Designing a minibinder for a bacterial plasmid recombination protein

Target sequence: MKVNYKNTMSISFKKSTKNTSLKHNNRELSETEKENEWHNHIDFERTHLNKTLVRKDIKEMYEDVFGEAVEEYNAKQKRKDRVIKNYYSKVLKDKKLETQREFIIQVGDMKDFQGDDCEGKWNKANEILEKYVEHFEERNPNLKIYNAVIHNDESSPHLHVNVVPMASGYKRGLQ

Starting binder sequence: MEEVRLDVNPSGVGTVRFYVDGDEEFSRETISFEELIEDLVKRGGDESRFEEVLYAFMLMIARMN

This is the structural model for those sequences.
């Protein structure tokens, strides 16, 4: 027997492997860029309410995650043309490999966060999103977060998490 | 782009939908929070394990209603 679905709320989890705009995600926009139609949904008077949970340069993350494996690989190469000089650049140019992935988590939608007395709902949603990030790498040991930001300057709260994927098994080291 | 959308009440009863590039690949009803978590973990592997997020989300919905 089906249950009547009353008092439901939505949550959305999106995963993308395409390159994203960290400038957009971190609101590092020029005045000219802020006037772009793409940003019409942003209330820039509220941007100070956004929360940066993690912010690390992807190239630094690549060095931290892959640097030792690259050195070990290069030490075994007898031919100079097989040495990896810049692994981030190598992955960026590869048609099959991902430099990074993005997850977007949205709690509810616009109607859930409008009107008077919504501060508690925004705060609770932020707690949920912060918890998601806090335990993310425990749940996903082959993913390392290099950028994570909660947007509170749009119609509903949502989180962008950007990660560097690693090869499973650790035995291969590189992607 | 892959997307999981949940439209559920505080007990986890409702609908789960899966999309690939905007196309719905699968949907089903769920009857409990536990069933929902088990199904999402099975389908998504490590990347879909978000039990704490779902639990906190369900508590938020319950407190708002």
């Amino acid at each position: 027997m089906k249950v009547n679905y009353k008092n439901t709320m939505s949550i959305s989890f999106k995963k993308s492997t395409k390159n994203t705009s960290l400038k957009h995600n971190n609101r590092e926009l020029s005045e000219t860029e802020k006037e772009n139609e793409w940003h019409n949904h942003i209330d820039f008077e509220r941007t100070h309410l956004n929360k940066t949970l993690v912010r690390k340069d992807i190239k630094e993350m690549y060095e931290d995650v892959f640097g030792e494996a690259v050195e070990e690989y290069n030490a075994k190469q007898k031919r100079k043309d097989r040495v990896i000089k810049n692994y981030y650049s190598k992955v960026l140019k590869d048609k099959k490999l991902e430099t990074q992935r993005e997850f977007i988590i949205q709690v509810g939608d616009m109607k859930d966060f409008q009107g008077d007395d919504c501060e508690g709902k925004w705060n609770k949603a932020n707690e949920i999103l912060e918890k998601y990030v806090e335990h993310f790498e425990e749940r996903n040991p082959n993913l390392k977060i290099y950028n994570a930001v909660i947007h509170n300057d749009e119609s509903s709260p949502h989180l962008h998490v950007n990660v560097v994927p690693m090869a499973s098994g650790y035995k291969r080291g590189l992607q | 782009m892959e997307e999981v959308r949940l439209d559920v009440n505080p007990s986890g009863v409702g609908t789960v939908r899966f999309y690939v590039d905007g196309d719905e690949e699968f949907s089903r009803e769920t009857i409990s929070f536990e069933e929902l978590i088990e199904d999402l973990v099975k389908r998504g592997g490590d990347e879909s394990r978000f039990e704490e997020v779902l639990y906190a989300f369900m508590l938020m919905i319950a407190r708002m209603n």

The site combines an exposed strand, target M9 to K15, with a neighbouring helical surface that includes target K124 and I128. The starting binder pairs its first strand with the target's through backbone hydrogen bonds and lays its second helix across target M9, I11, F13, V107 and I128. All structures and binding effects described here are computed predictions, not laboratory measurements. Mutations always refer to the binder, and each candidate is made from, and compared with, the best design so far.

1. Candidate V4I/M60F is a better predicted binder than the start. In the first strand, I4 keeps the backbone hydrogen bond to target F13. In the second helix, F60 retains methionine's contacts with target M9, V107 and I128 and also reaches K124 and A125. The ring may bury more surface, although either mutation could be responsible. Both are carried forward.

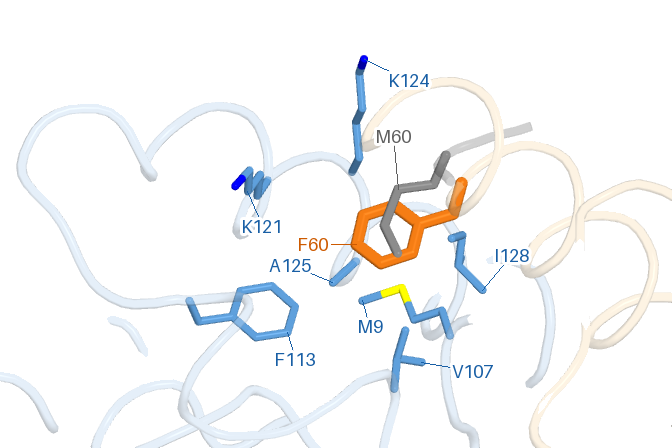
M60F near target M9, V107, K124, A125 and I128, with the old side chain gray, the new one orange and target residues blue. These views use one predicted model apiece and draw its polar contacts as dashes; the text follows the consensus of the predictions, so the two can differ.

2. Candidate V53A/F60Q leaves predicted binding about the same. The smaller A53 still touches target F13 but no longer Y132. As the binder shifts, Q60 leaves target M9 and V107, lies against K131 and Y132, and hydrogen-bonds to the backbone of I128 and Y132. New polar contacts may offset the lost packing. Neither mutation is kept.

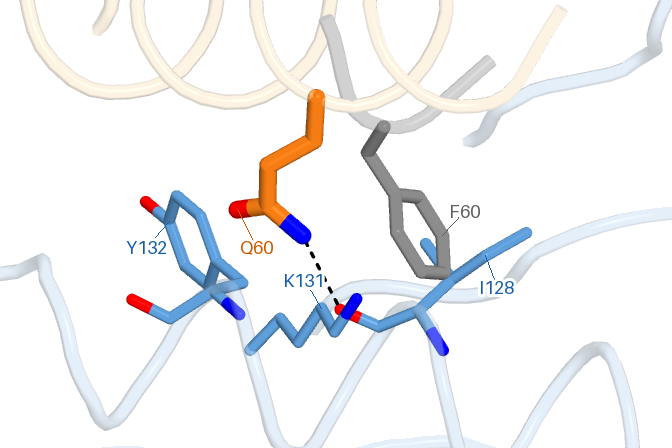
F60Q beside target I128, K131 and Y132, with the old binder laid onto the new pose.

3. Candidate N9S/I61M is expected to hurt binding. Binder position 9, in the first strand, only grazes the target with either side chain, and position 61 meets target M9 as before. Elsewhere, binder L6 loses its packing against target I11 while other contacts form, so the cause is unclear.

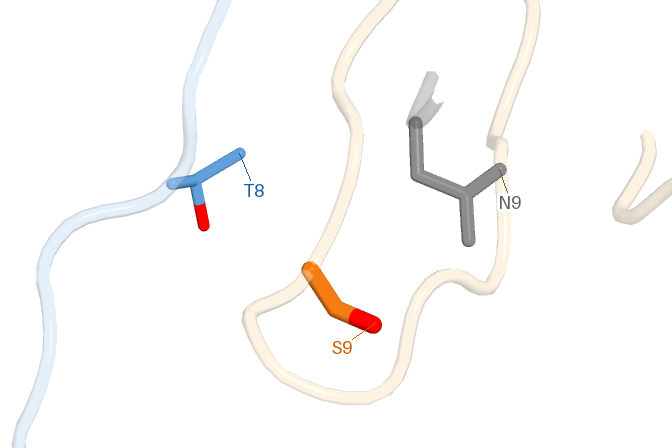
N9S near target T8, with the old binder laid onto the new pose.

4. Candidate E29M/F57V gives a large predicted loss, and no reliable complex emerges. Methionine cannot reproduce the hydrogen bond from binder E29, in the third strand, to target Y5. Valine is much smaller than F57, which spanned target M9, S10, I11 and V107, and may leave a gap over this mostly nonpolar patch.

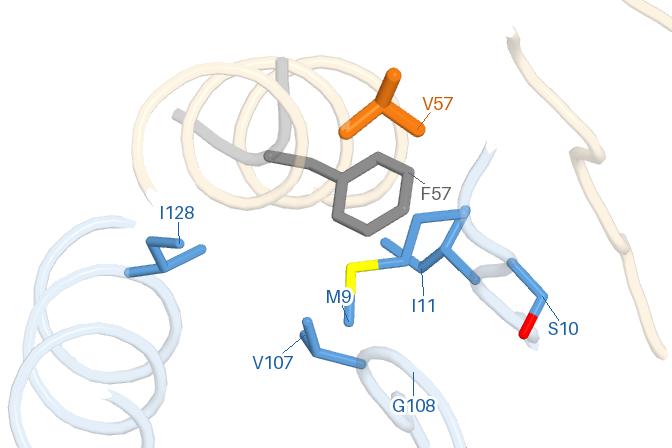
F57V laid onto the earlier pose, near target M9, S10, I11 and V107.

5. Candidate D7E/F60M brings a predicted gain. D7 only brushed the target strand, whereas the longer E7 rests against target T8 and S10. The restored M60 contacts target M9, S10, I11 and I128, and binder E29 loses its bond to target Y5. The gain may reflect a closer fit along the paired strands, and it shows that the ring at 60 is dispensable. The best design so far now carries V4I/D7E.

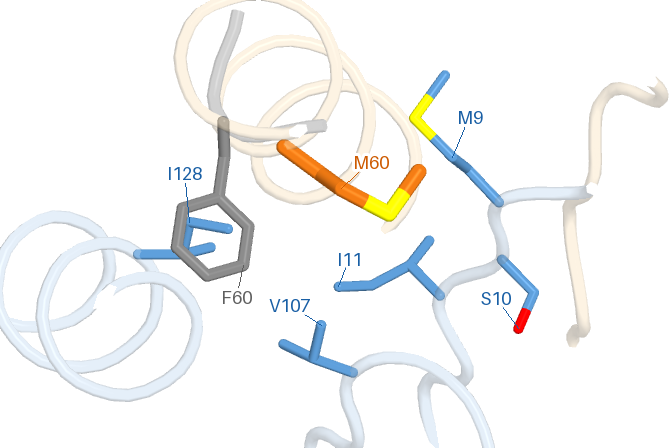
F60M among target M9, S10, I11, V107 and I128, with the old binder laid onto the new pose.

6. Candidate E52R/R63M is a poorer predicted binder. E52, in the second helix, touches target F13, hydrogen-bonds to Y132 and N140, and forms a salt bridge with R139. Arginine still bonds to Y132 and N140 but replaces the salt bridge with a like charge nearby. That may outweigh the wider reach of M63, which adds target K124, E127 and K131 to arginine's contact with I128.

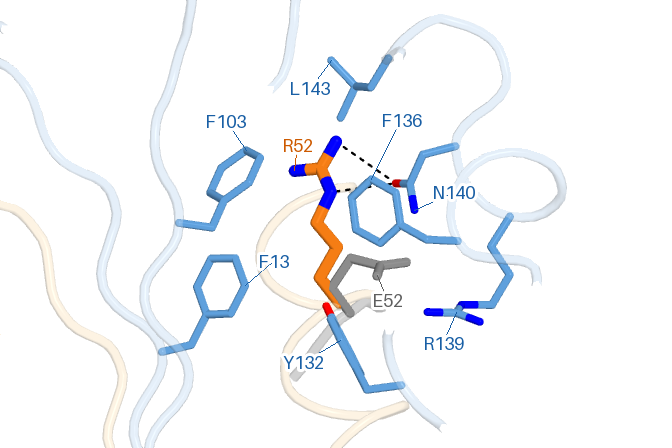
E52R near target F13, Y132, R139 and N140.

7. Candidate E34D/E52D is expected to hurt considerably. Position 34, in the first helix, has no stable target contact either way. D52 preserves the salt bridge and both hydrogen bonds but no longer touches target F13. Side-chain length may therefore matter as well as charge, though this small difference does not fully explain the loss.

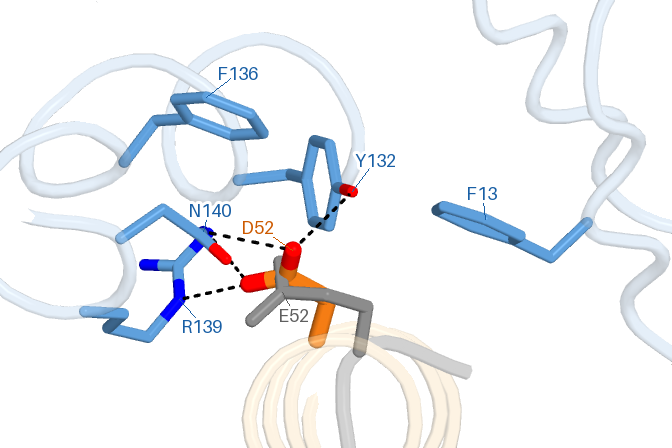
E52D beside target F13, Y132, R139 and N140.

8. Candidate E52K/N65L produces a large predicted loss. K52 holds none of glutamate's contacts, and the binder shifts. Its terminal residue, once at the fringe of target M9, now lies as leucine against target F13, F103 and L143. Repulsion from target R139, a greasy tail settling elsewhere, or both could drive the rearrangement.

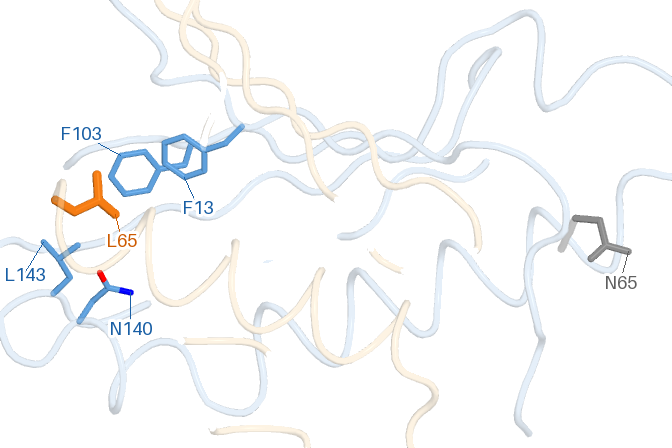
N65L near target F13, F103 and L143, with the old binder laid onto the new pose.

9. Candidate E2Q/L6Y is a much poorer predicted binder, with no dependable placement on the target. Binder E2 and L6 formed backbone hydrogen bonds with target K15 and I11. Both replacements could in principle do the same, so the difficulty may lie in the lost negative charge or in accommodating a bulky tyrosine.

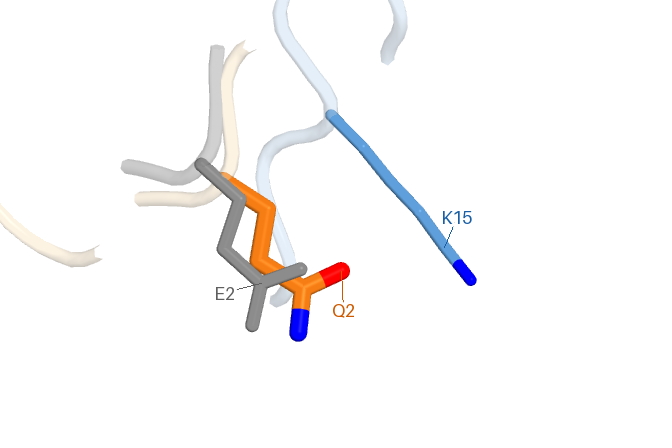
E2Q next to target K15.

10. Candidate A56F/L59D is expected to weaken binding sharply. A56, in the second helix, sat against target I11 and Y132. Phenylalanine adds I105, I128 and L129, but D59 gives up leucine's packing on target K131 and Y132. The binder shifts, and its R5 loses a hydrogen bond to target S10 and a salt bridge to D109. The ring may gain its contacts by displacing the helix.

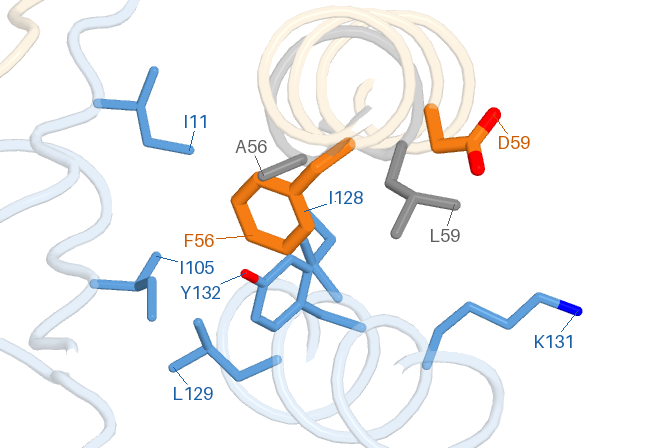
A56F/L59D among target I11, I105, I128, L129, K131 and Y132.

11. Candidate I4L/L6M/E52H/A56F shows a large predicted loss and yields no trustworthy pose. Two mutations alter the strand paired with target F13 and I11. Histidine removes the negative charge facing target R139, and phenylalanine again occupies alanine's place beside I11 and Y132. Their effects cannot be separated.

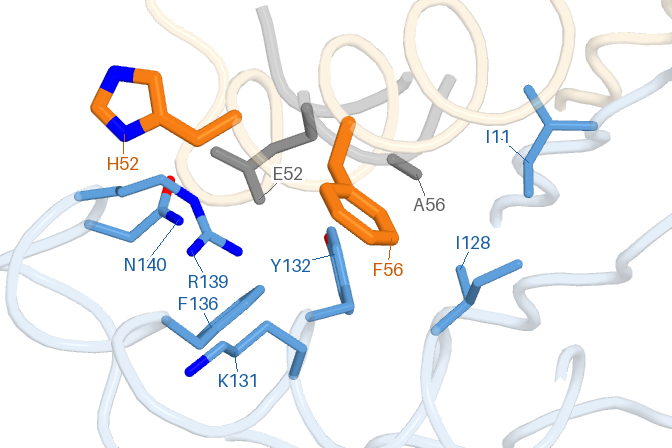
E52H/A56F laid onto the earlier pose, near target I11, Y132, R139 and N140.

12. Candidate E3L/V53A/Y55D/A56M is expected to hurt greatly, and its position on the target is unresolved. Leucine cannot make E3's side-chain hydrogen bond to target S12, and aspartate lacks the Y55 ring that lay against target Y132 and R139. Position 53 shrinks beside target F13, while the larger residue at 56 may crowd the helix interface.

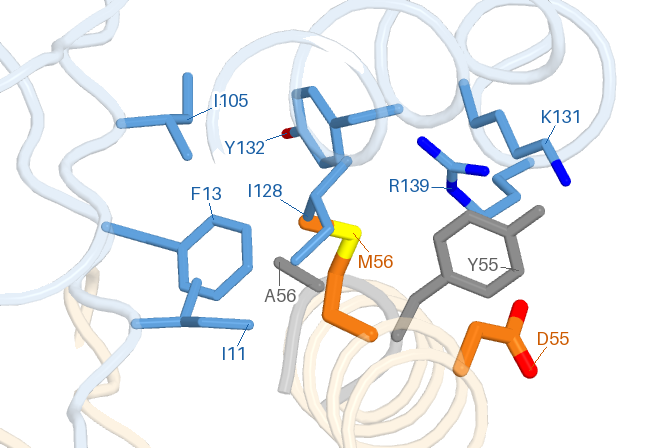
A56M/Y55D near target I11, Y132 and R139.

13. Candidate R5Q/V13L/E34N/R63K is a far poorer predicted binder, without a credible complex. Binder V13 and E34 had no lasting target contacts, and lysine preserves the charge of R63, which touched target I128. The clearest suspect is R5Q, since arginine bonded to target S10 and S12 and formed a salt bridge with D109 that glutamine cannot supply.

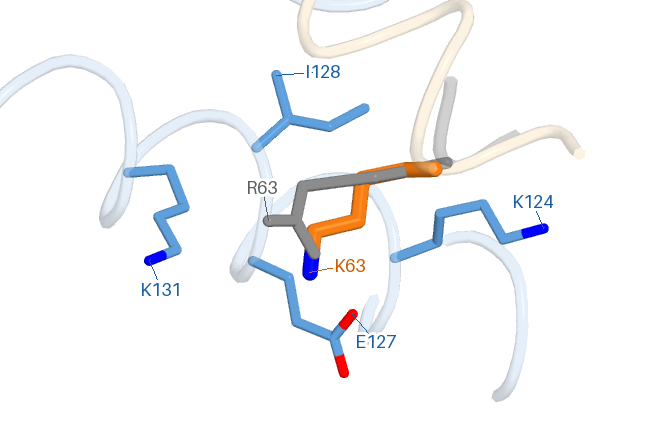
R63K beside target K124, E127, I128 and K131.

14. Candidate M1L/L6M/E34S/F57E gives a steep predicted loss, leaving the binding mode uncertain. Binder M1 lay along target K14 to S16 and bonded to the backbone of T17, L6 paired with I11, and E34 made no regular contact. F57E is chemically the harshest change, putting a charge where a ring covered the nonpolar target I11, though its effect is not isolated.

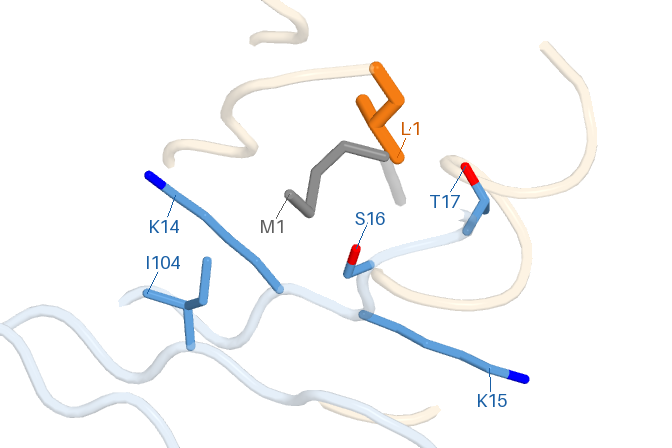
M1L laid onto the earlier pose, near target K14, K15, S16 and T17.

15. Candidate E2I/R63F is expected to hurt substantially. I2 keeps the backbone bond to target K15, and F63 touches target E127 and K131 as well as I128. The contacts do not explain the result. One possibility is that charged side chains suit these two positions, both of which border charged target residues.

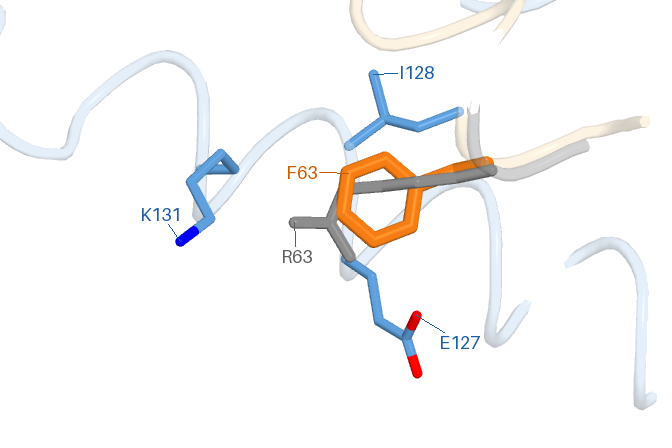
R63F against target E127, I128 and K131.

16. Candidate L6Y/V8I/N9Q/S11G brings a large predicted loss, with no convincing pose. Binder L6 and V8 paired with target I11 and M9, N9 skimmed T8, and S11 sat in a loop with no persistent target contact. Larger strand residues and a flexible glycine might disturb the pairing.

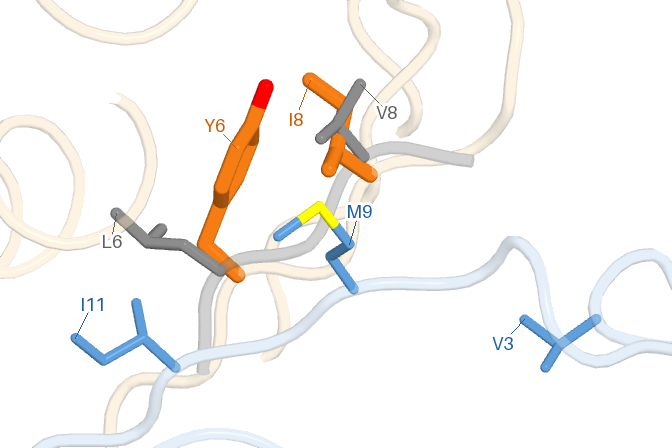
V8I/L6Y near target V3, M9 and I11.

17. Candidate L36A/S48Q/R63K/M64F brings a large predicted gain. Position 36, in the first helix, has no stable target contact before or after. In the second helix, Q48 adds a hydrogen bond to target N140 where serine had none. R63 and M64 both packed only against target I128. Now K63 also meets K124 and forms a salt bridge with E127, while F64 extends to M9, K121 and K124. The helix appears better anchored at both ends, but no single mutation can take the credit, and R63K also appeared in candidate 13. All four are carried forward.

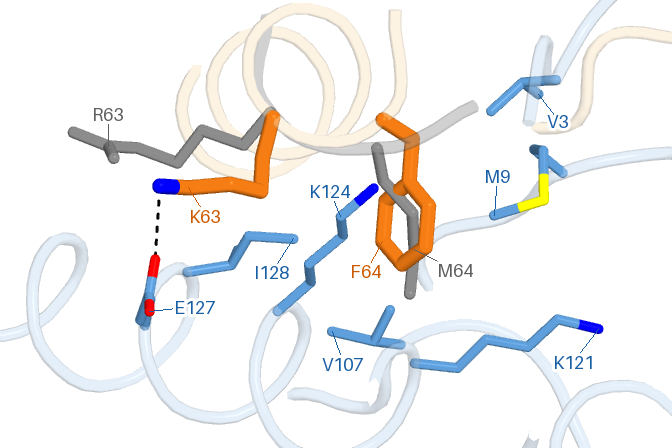
M64F/R63K among target M9, K121, K124, E127 and I128.

18. Candidate E2H/R5Q/V41I/Y55E is a much poorer predicted binder. H2 keeps the backbone bond to target K15, and position 41 still has no firm target contact. Q5 touches target S12 but forfeits arginine's bonds to S10 and D109. E55 only just reaches target R139, where tyrosine covered both R139 and Y132. As with aspartate, an acid seems a poor substitute for this ring, despite the nearby positive charge.

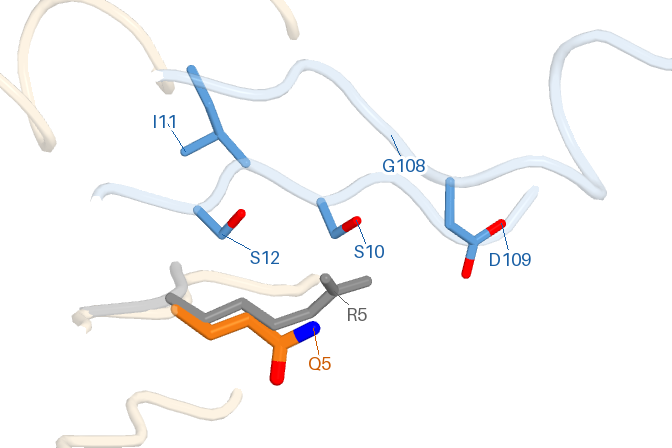
R5Q beside target S10, S12 and D109.

19. Candidate E2K/V8I is expected to hurt markedly. Both positions keep their backbone bonds, to target K15 and M9 respectively. I8 adds packing on M9, while binder M60 loses touch with target V107. These modest changes hardly account for the loss, although reversing a charge near target K14 and K15 could contribute.

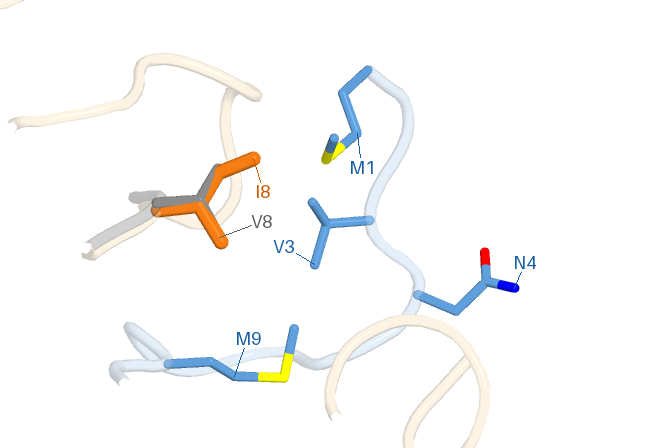
V8I near target V3, N4 and M9.

The best design overall is candidate 17, a far better predicted binder than the start, with a confidently modelled interface. It carries V4I/D7E/L36A/S48Q/R63K/M64F.

Final binder sequence: MEEIRLEVNPSGVGTVRFYVDGDEEFSRETISFEEAIEDLVKRGGDEQRFEEVLYAFMLMIAKFN

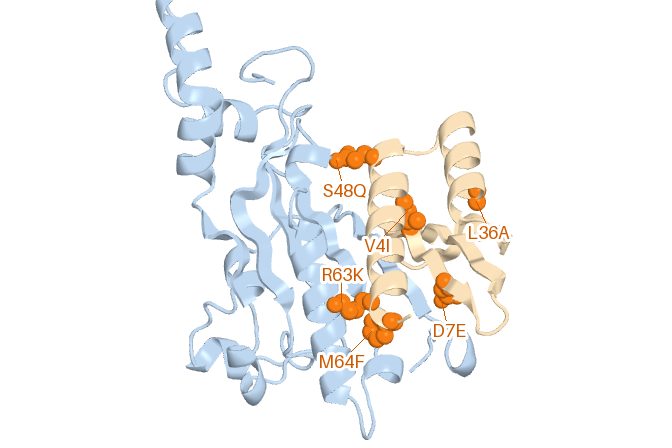
The final complex, with the target pale blue, the binder pale orange and the side chains that differ from the start as orange spheres.

Against this target, the predictions favor a paired strand backed by a closely fitted helix. Binder E2, I4, L6 and V8 supply backbone bonds to target K15, F13, I11 and M9. Along that strand, the preferred side chains are glutamate at 2 near the target's lysines, glutamate at 3 and 7 reaching target S12 and S10, and arginine at 5 opposite target D109.

On the helix, the models favor a small residue at 56 and hydrophobic or aromatic residues at 53, 55, 57, 59, 60 and 64, covering target M9, I11, F13, I128 and Y132. Position 60 is comparatively tolerant. Polar anchors complete the interface, with binder Q48 meeting target N140, K63 pairing with target E127, and the long, acidic E52 engaging target Y132, R139 and N140.

The predictions disfavor replacing E2, R5 or E52, enlarging L6, V8 or A56, shrinking F57, and putting acids at 55, 57 or 59. Because every candidate combines mutations, these preferences are inferences from recurring patterns and contacts rather than isolated effects.